Interviewer: The target is a bacterial peptidase A2 domain-containing protein.

Target sequence: MTKVRFDPNEPLLIFGCMVEYHSRAFLDLALDTGASSTIISEKIAQEIGYDLSRVSKQTTFSDASQTHLVSEVTLKSLSLATARVENIKVLCYTMREEHGIDGVIGLNFIRQFKIVMDFETGILTLDPIQSQPQTHEQK

Starting minibinder sequence: MNEEAIRETVEALKSFFPDATLKSRVTEEDGIEFLVVEFIAPDGTLEARIADDGSHVLQPTAKFKRPR

Predicted starting complex, target first:
């Protein structure tokens, strides 16, 4: 169970996150339940060891004005505070600078947890969901 | 009482930073005690401020390698 404090009055809920591939970086990511994917900037992806000119996996990402073809990479891990997800896919896209964020945490991370957001106390709680059953595995 | 919650948080962070040297201190702000743990690694330093209930905030005090 992870408990992380946040300011309930901020316009964005920004959390300190560690991303890792060949090296690691500490990012300020906005929690966004409206985003299907987790996004980090292209510069950060290159800094932790990706050569984006050689990444073959591309996917589409739409912002408010247009659709982009962006690289998809797999991190060794992404941690929001003490809540860690390994082998998580992220999109590499440089968003407009706004409120000093390095990207967003999307549903592909968020759905791994039972989440409680308490705006009275300013505490986000993340508790890992016990996985399965899968439709193709017996439990 | 809440020592178990603090310990769980510290152990989780230690597992993420096996190459870090730890330094800790207790501090007080507005009558509330916090355990402050610095995780000192070759590529940066991360500070965790941990309350009695195990709730915490992380921030870098020396930059991990990142472009800004």
């Amino acid at each position: 169970m992870t408990k992380v404090r946040f300011d309930p009055n901020e316009p964005l809920l920004i959390f300190g996150c560690m991303v890792e591939y060949h090296s690691r970086a500490f990012l300020d990511l906005a929690l966004d339940t409206g985003a299907s994917s987790t996004i980090i900037s292209e510069k950060i992806a290159q800094e932790i060891g990706y050569d984006l000119s050689r990444v073959s996996k591309q996917t589409t990402f739409s912002d408010a004005s247009q659709t982009h073809l962006v690289s998809e990479v797999t991190l060794k891990s992404l941690s929001l505070a003490t809540a860690r997800v390994e082998n998580i896919k992220v999109l590499c896209y440089t968003m407009r600078e706004e409120h000093g964020i390095d990207g967003v945490i999307g549903l592909n991370f968020i759905r791994q947890f039972k989440i409680v957001m308490d705006f009275e106390t300013g505490i986000l709680t993340l508790d890992p969901i016990q996985s399965q059953p899968q439709t193709h595995e017996q439990k | 009482m809440n020592e178990e919650a603090i310990r769980e948080t510290v152990e989780a962070l230690k597992s993420f930073f096996p190459d870090a040297t730890l330094k800790s201190r207790v501090t007080e702000e507005d009558g509330i005690e916090f355990l402050v743990v610095e995780f000192i690694a070759p590529d940066g330093t991360l500070e965790a401020r941990i309350a009695d209930d195990g709730s915490h905030v992380l921030q870098p005090t020396a930059k991990f390698k990142r472009p800004r």

Designer: All structures and outcomes here are computed predictions, with no confirmation from experiment.

Interviewer: The first round changes F to V at position 64, in a loop near the binder's C terminus. What happens?

Designer: The predicted effect is negative. F64 rests against the target's M18 and R24, whereas valine finds no lasting partner, probably because it is too short. The binder also loses backbone hydrogen bonds from R49 and S55 to target R5, and a salt bridge from R66 to target D102, although its D53 gains one with target R5. The starting design remains the baseline.

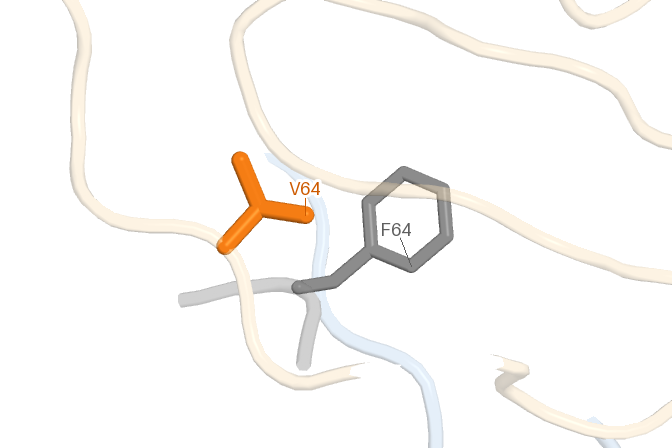
F to V at position 64, with the old binder laid onto the new pose, the old side chain gray and the new one orange; target residues, blue in close-ups, are too distant to be drawn here. The close-ups each come from a single predicted structure, whose polar contacts are dashed; the description keeps to bonds found in a majority of the models.

Interviewer: And F to T at the same position?

Designer: That also comes out behind in the prediction. Threonine holds on to neither M18 nor R24 of the target. The same hydrogen bonds disappear, and binder R66 switches from target D102 to E47. A small nonpolar residue and a small polar one both fall short, suggesting that the ring's reach matters. F64 stays.

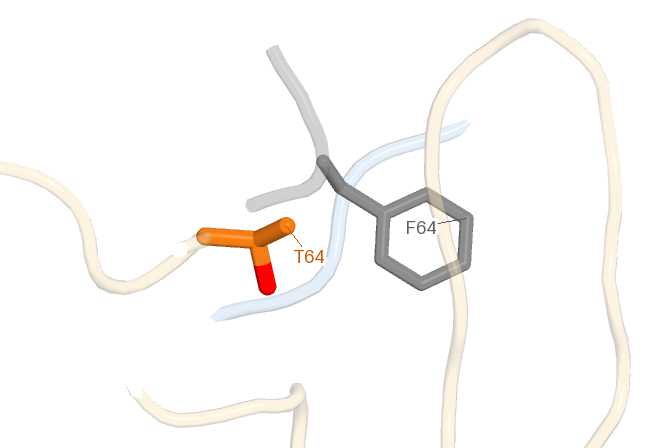
F to T at position 64, with the old binder laid onto the new pose and no target residue near enough to draw.

Interviewer: What about V to N at position 57, in the binder's fourth strand?

Designer: It is predicted to be neutral. Asparagine lies against target R5 as valine does, and its amide adds a hydrogen bond to that residue's backbone. Meanwhile the binder's tail trades contacts, with R66 moving from target D102 to I44 and E47, and F64 leaving target R24. The extra bond brings no net gain, so the baseline stands.

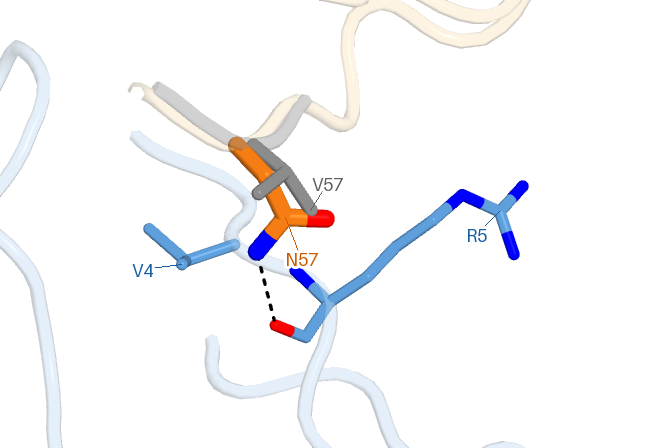
V to N at position 57, beside target V4 and R5.

Interviewer: Next door, how does L to Y at position 58 fare?

Designer: It is predicted to impair binding, so leucine stays. L58 touches the target's F26 and A81, both nonpolar, but tyrosine keeps only A81. Binder F34, R49 and S55 also lose interactions with target R5. My inference is that the larger ring, with its polar tip, fits this patch poorly.

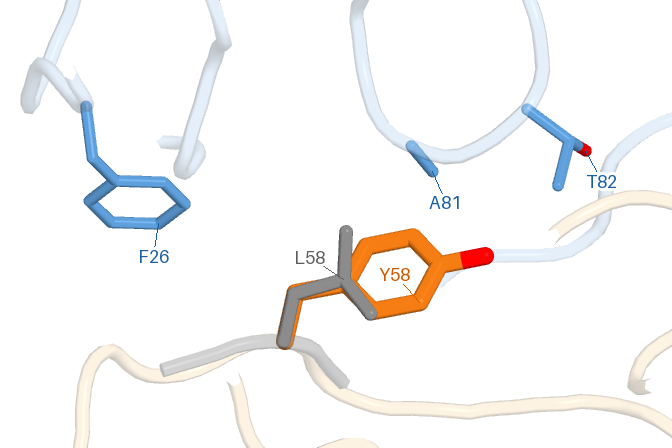
L to Y at position 58, with target F26, A81 and T82.

Interviewer: What does R to G at position 66, in the tail, do?

Designer: The prediction is about level, and the edit is not kept. The salt bridge to target D102 goes, leaving a glycine that only grazes target E47. The backbone hydrogen bonds from binder R49 and S55 to target R5 go too. Since those same bonds vanish with both edits at position 64, the penalty there more likely comes from losing the ring's own contacts.

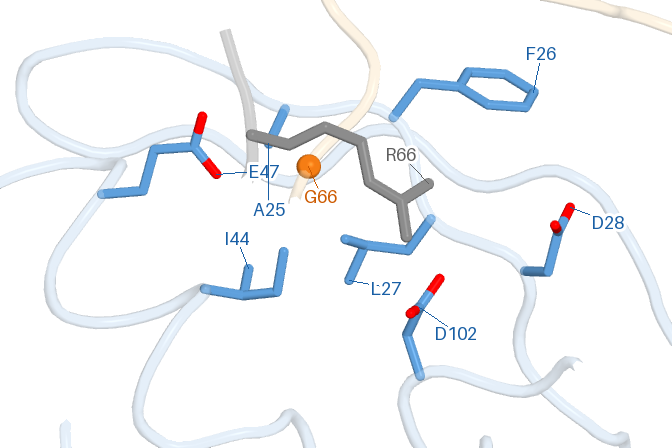
R to G at position 66, with target residues including L27, I44, E47 and D102.

Interviewer: The next round takes F to W at position 17, in the loop after the binder's first helix.

Designer: The predicted effect is negligible. Tryptophan meets the same target residues as phenylalanine, M18 and R24, so the bigger ring is accommodated without finding a new partner. The baseline is unchanged.

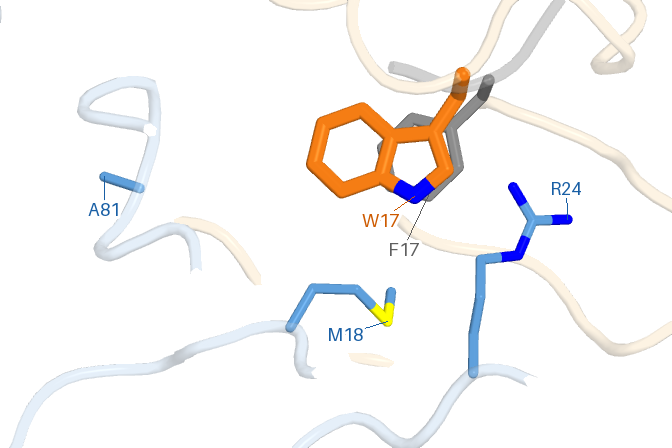
F to W at position 17, with target M18, R24 and A81.

Interviewer: How about D to L at position 43, in another binder loop?

Designer: That is predicted to be strongly deleterious. D43 sits against target R24 and forms a salt bridge with it. With leucine, the binder can no longer be placed reliably on the target. Leucine is similar in size but uncharged, so the charge pairing may be important, though an effect on the loop's shape is also possible. D43 stays.

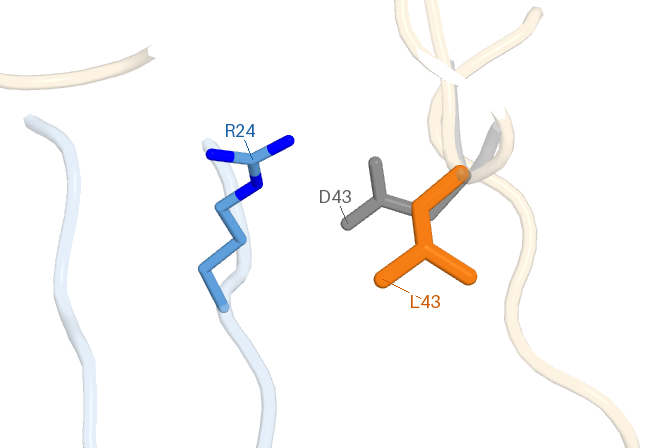
D to L at position 43, with the variant laid onto the earlier design's pose beside target R24.

Interviewer: And F to L at position 17?

Designer: It comes out ahead in the prediction and becomes the baseline. Phenylalanine leans on target M18 and R24, while leucine merely brushes R24. Elsewhere, binder F64 gains target F26, and binder R66 gains contact with target I44 and a salt bridge to E47, although binder F16 and P67 lose target T82 and K43, respectively. Unlike either aromatic residue, leucine may leave room for the tail to settle differently. Its own contacts do not explain the gain.

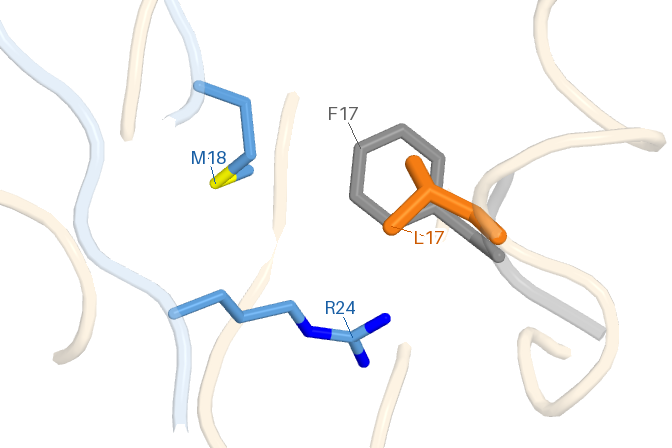
F to L at position 17, with target M18 and R24.

Interviewer: Now a pair: L to V at position 13 in the first helix, and L to F at position 46 in the third strand.

Designer: Together they come out far behind in the prediction, and neither is kept. L13 rests on target T82, which valine scarcely reaches. L46 touches target M18 and F26, whereas phenylalanine makes no consistent contact. Binder F64 also loses target F26, and R66 its bridge to target E47, while H56 gains a hydrogen bond to target T82. Both edited sites seem to fit less well, so I cannot blame either alone.

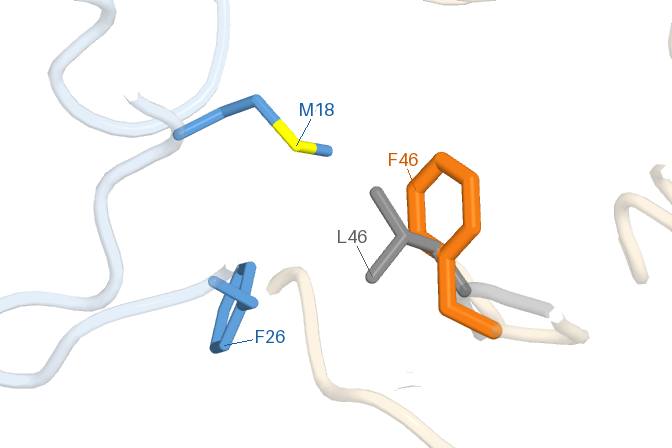
L to F at position 46, with target M18 and F26.

Interviewer: What comes of V to E at position 57?

Designer: The predicted effect is negative. Glutamate keeps valine's contact with target R5 and adds a salt bridge to it. Binder R66 gains target L27 but loses its bridge to E47. A new charge pair need not repay the cost of pulling charged groups out of water, though the contacts do not settle the cause. Valine stays.

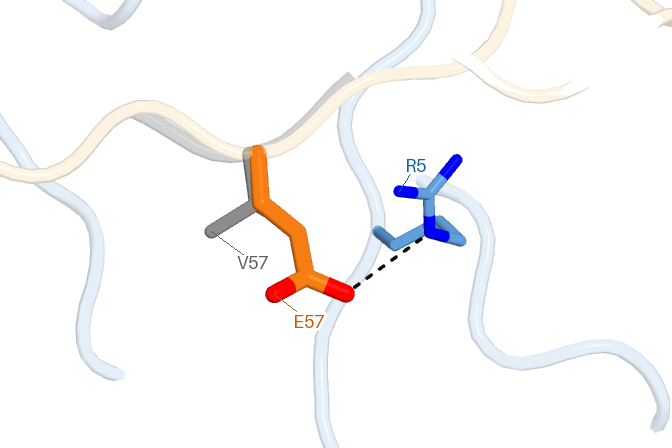
V to E at position 57, beside target R5.

Interviewer: Take D to P at position 43 together with S to A at position 55, in the fourth strand.

Designer: That is predicted to impair binding severely, and both are dropped. No dependable bound arrangement emerges. Proline cannot make the salt bridge to target R24, and it constrains the loop. S55 lies against target K3 and R5, and alanine lacks its hydroxyl, which hydrogen bonds to R5. The result agrees with the earlier loss of D43, but does not tell us what the serine edit does by itself.

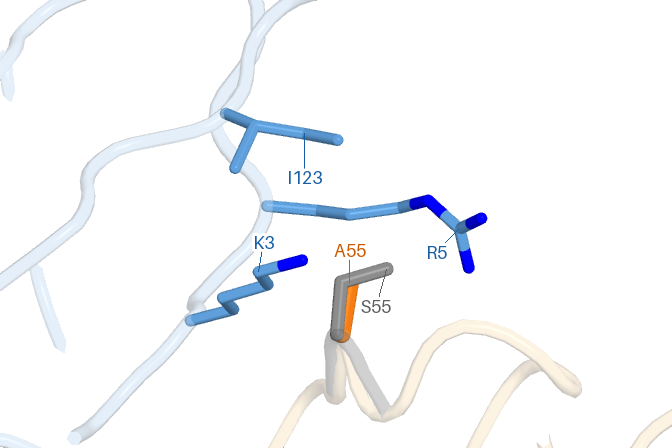
S to A at position 55, with target K3, R5 and I123.

Interviewer: What about F to Y at position 34 in the second strand, with A to G at position 62 in the tail?

Designer: The pair is predicted to be beneficial, and both enter the baseline. Tyrosine lies against target R5 just as phenylalanine does, and neither residue at position 62 has a stable target contact. Binder F16 exchanges target R84 for M18, and R66 picks up target L27. Glycine might loosen the tail, or the hydroxyl might suit the polar surroundings of the arginine, but the two edits are not tested separately.

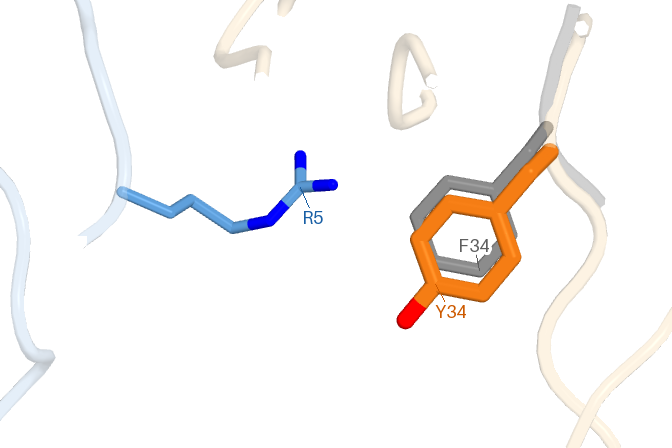
F to Y at position 34, beside target R5.

Interviewer: In the first helix, what does F to I at position 16 give?

Designer: It is predicted to improve binding and is carried forward. Isoleucine retains the contacts with target M18 and S79 and adds T82, while neighbouring binder L17 now settles against target R24. The compact, branched side chain probably matches this surface better than a flat ring.

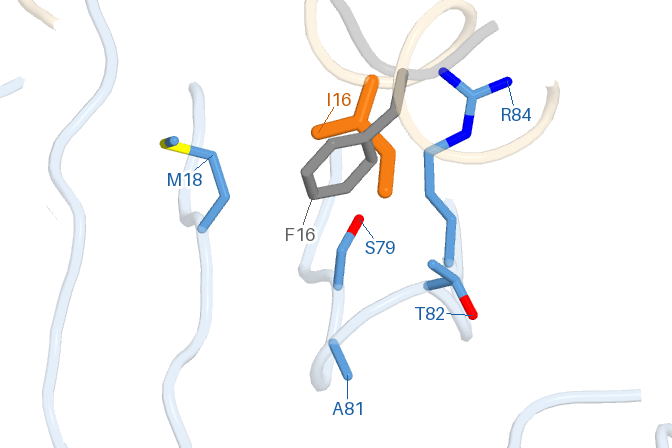
F to I at position 16, with target M18, S79, A81, T82 and R84.

Interviewer: This round combines V to E at position 57 with P to G at position 60, in the same strand.

Designer: They come out even with the baseline in the prediction and are not adopted. Glutamate again forms a salt bridge with target R5, while glycine keeps only a trace of proline's contact with target F26. It is tempting to say a gain cancels a loss, but glutamate alone is unfavorable on the earlier baseline. The contacts leave this result unexplained.

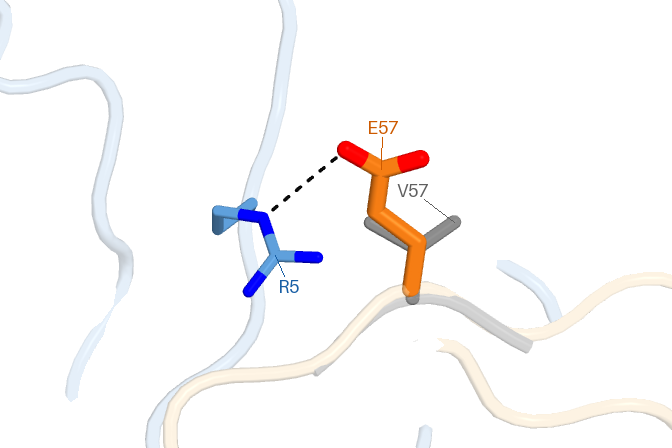
V to E at position 57, with target R5.

Interviewer: And R to Y at position 49 in the third strand, alongside V to E at position 57?

Designer: That combination is predicted to be neutral, so the baseline holds. Position 49 keeps its backbone hydrogen bond to target R5. Glutamate this time only skims R5, where valine makes full contact, so its salt bridge appears to depend on the surrounding sequence.

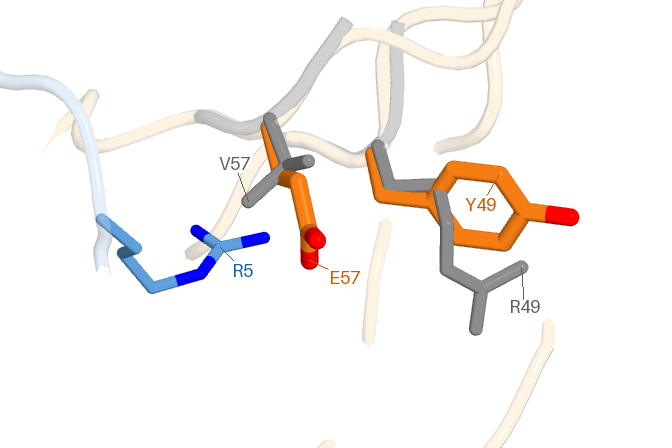
R to Y at position 49 and V to E at position 57, beside target R5.

Interviewer: How does Q to R at position 59, in the fourth strand, turn out?

Designer: The prediction hardly moves. Neither side chain engages the target steadily, which probably explains why the added charge matters little. Glutamine stays.

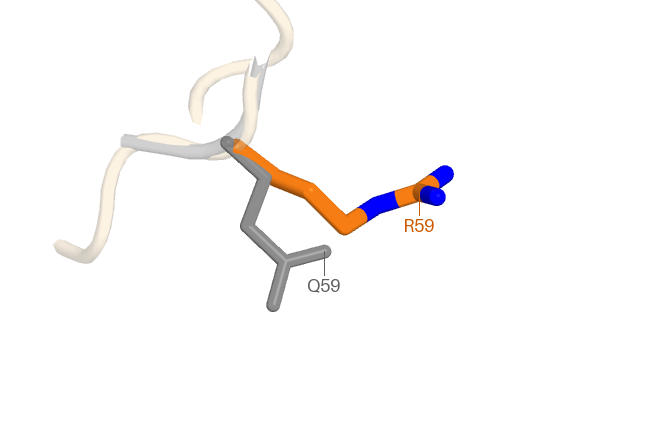
Q to R at position 59, with no target residue near enough to draw.

Interviewer: What about R to Y at position 49 on its own?

Designer: Its predicted effect is neutral, and it is not kept. The hydrogen bond to target R5 comes from the binder's backbone, which tyrosine supplies as well as arginine does.

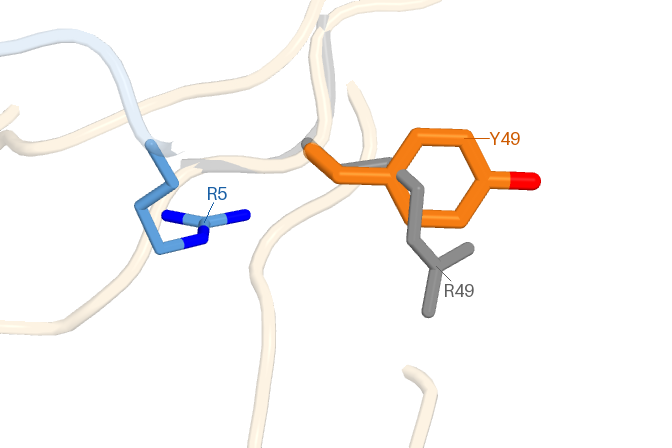
R to Y at position 49, beside target R5.

Interviewer: And G to Y at position 54 with V to D at position 57, both in the fourth strand?

Designer: The predicted effect is strongly negative, and the baseline is retained. G54 lightly touches target K3 and V57 lies along target R5, but the variant has no trustworthy placement. A bulky ring may not fit where glycine sits, and aspartate favors strands much less than valine does. Either could disturb this strand's pairing with the target.

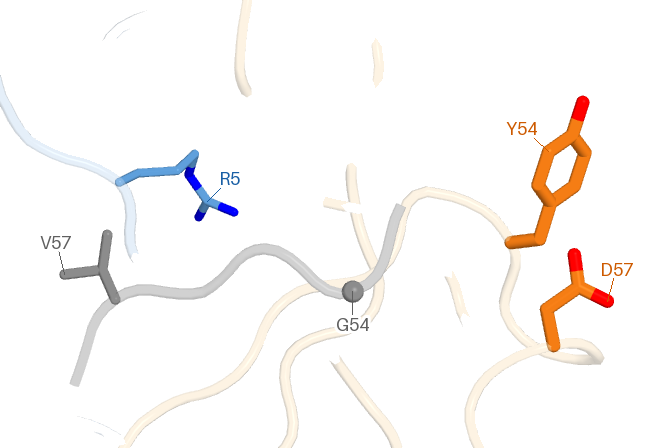
G to Y at position 54 and V to D at position 57, with the variant laid onto the earlier design's pose beside target R5.

Interviewer: Which design is best overall?

Designer: The one carrying F to I at position 16, F to L at position 17, F to Y at position 34 and A to G at position 62. It comes out far ahead of the start in the prediction, with a confidently modelled interface.

Final sequence: MNEEAIRETVEALKSILPDATLKSRVTEEDGIEYLVVEFIAPDGTLEARIADDGSHVLQPTGKFKRPR

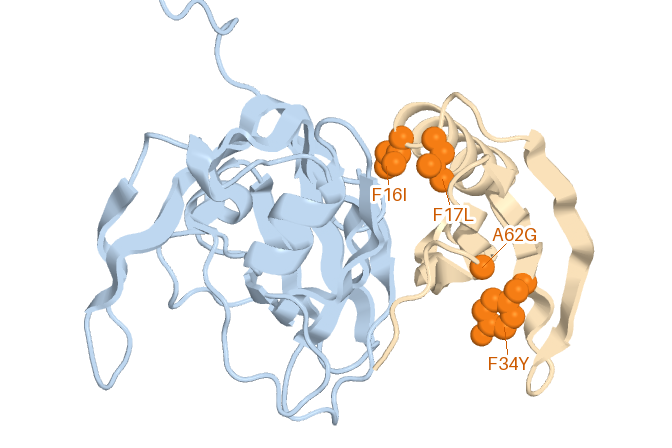
The whole final complex, with the target pale blue, the binder pale orange and the side chains that differ from the start as orange spheres.

Interviewer: So what does this target want from a binder?

Designer: The predictions favor a strand that pairs with the target's, with binder H56 bonding backbone to backbone with target K3 and R5. Binder Y34, S55 and V57 gather around that arginine. Valine suffices at position 57, where added polar bonds bring no predicted advantage.

They also favor aliphatic side chains over the target's M18, F26, A81 and T82: isoleucine at binder position 16 and leucine at 13, 46 and 58, although 13 and 46 are only changed together. Target R24 is met by the binder's L17 and its acidic D19 and D43, with D43 the acid whose importance the edits support.

In the tail, a large ring is preferred at position 64, spanning target M18, R24 and F26. Binder R66 forms salt bridges with target E47 and D102, and R68 with target D28 and D102, but R66 is dispensable in the starting design and R68 is untested. Binder positions 49 and 59 tolerate the substitutions tried.

The predictions argue against replacing the binder's D43, shrinking F64, putting tyrosine at 58, or pairing valine at 13 with phenylalanine at 46, or tyrosine at 54 with aspartate at 57. They favor a side chain sized to its site over simply adding bulk or another bond.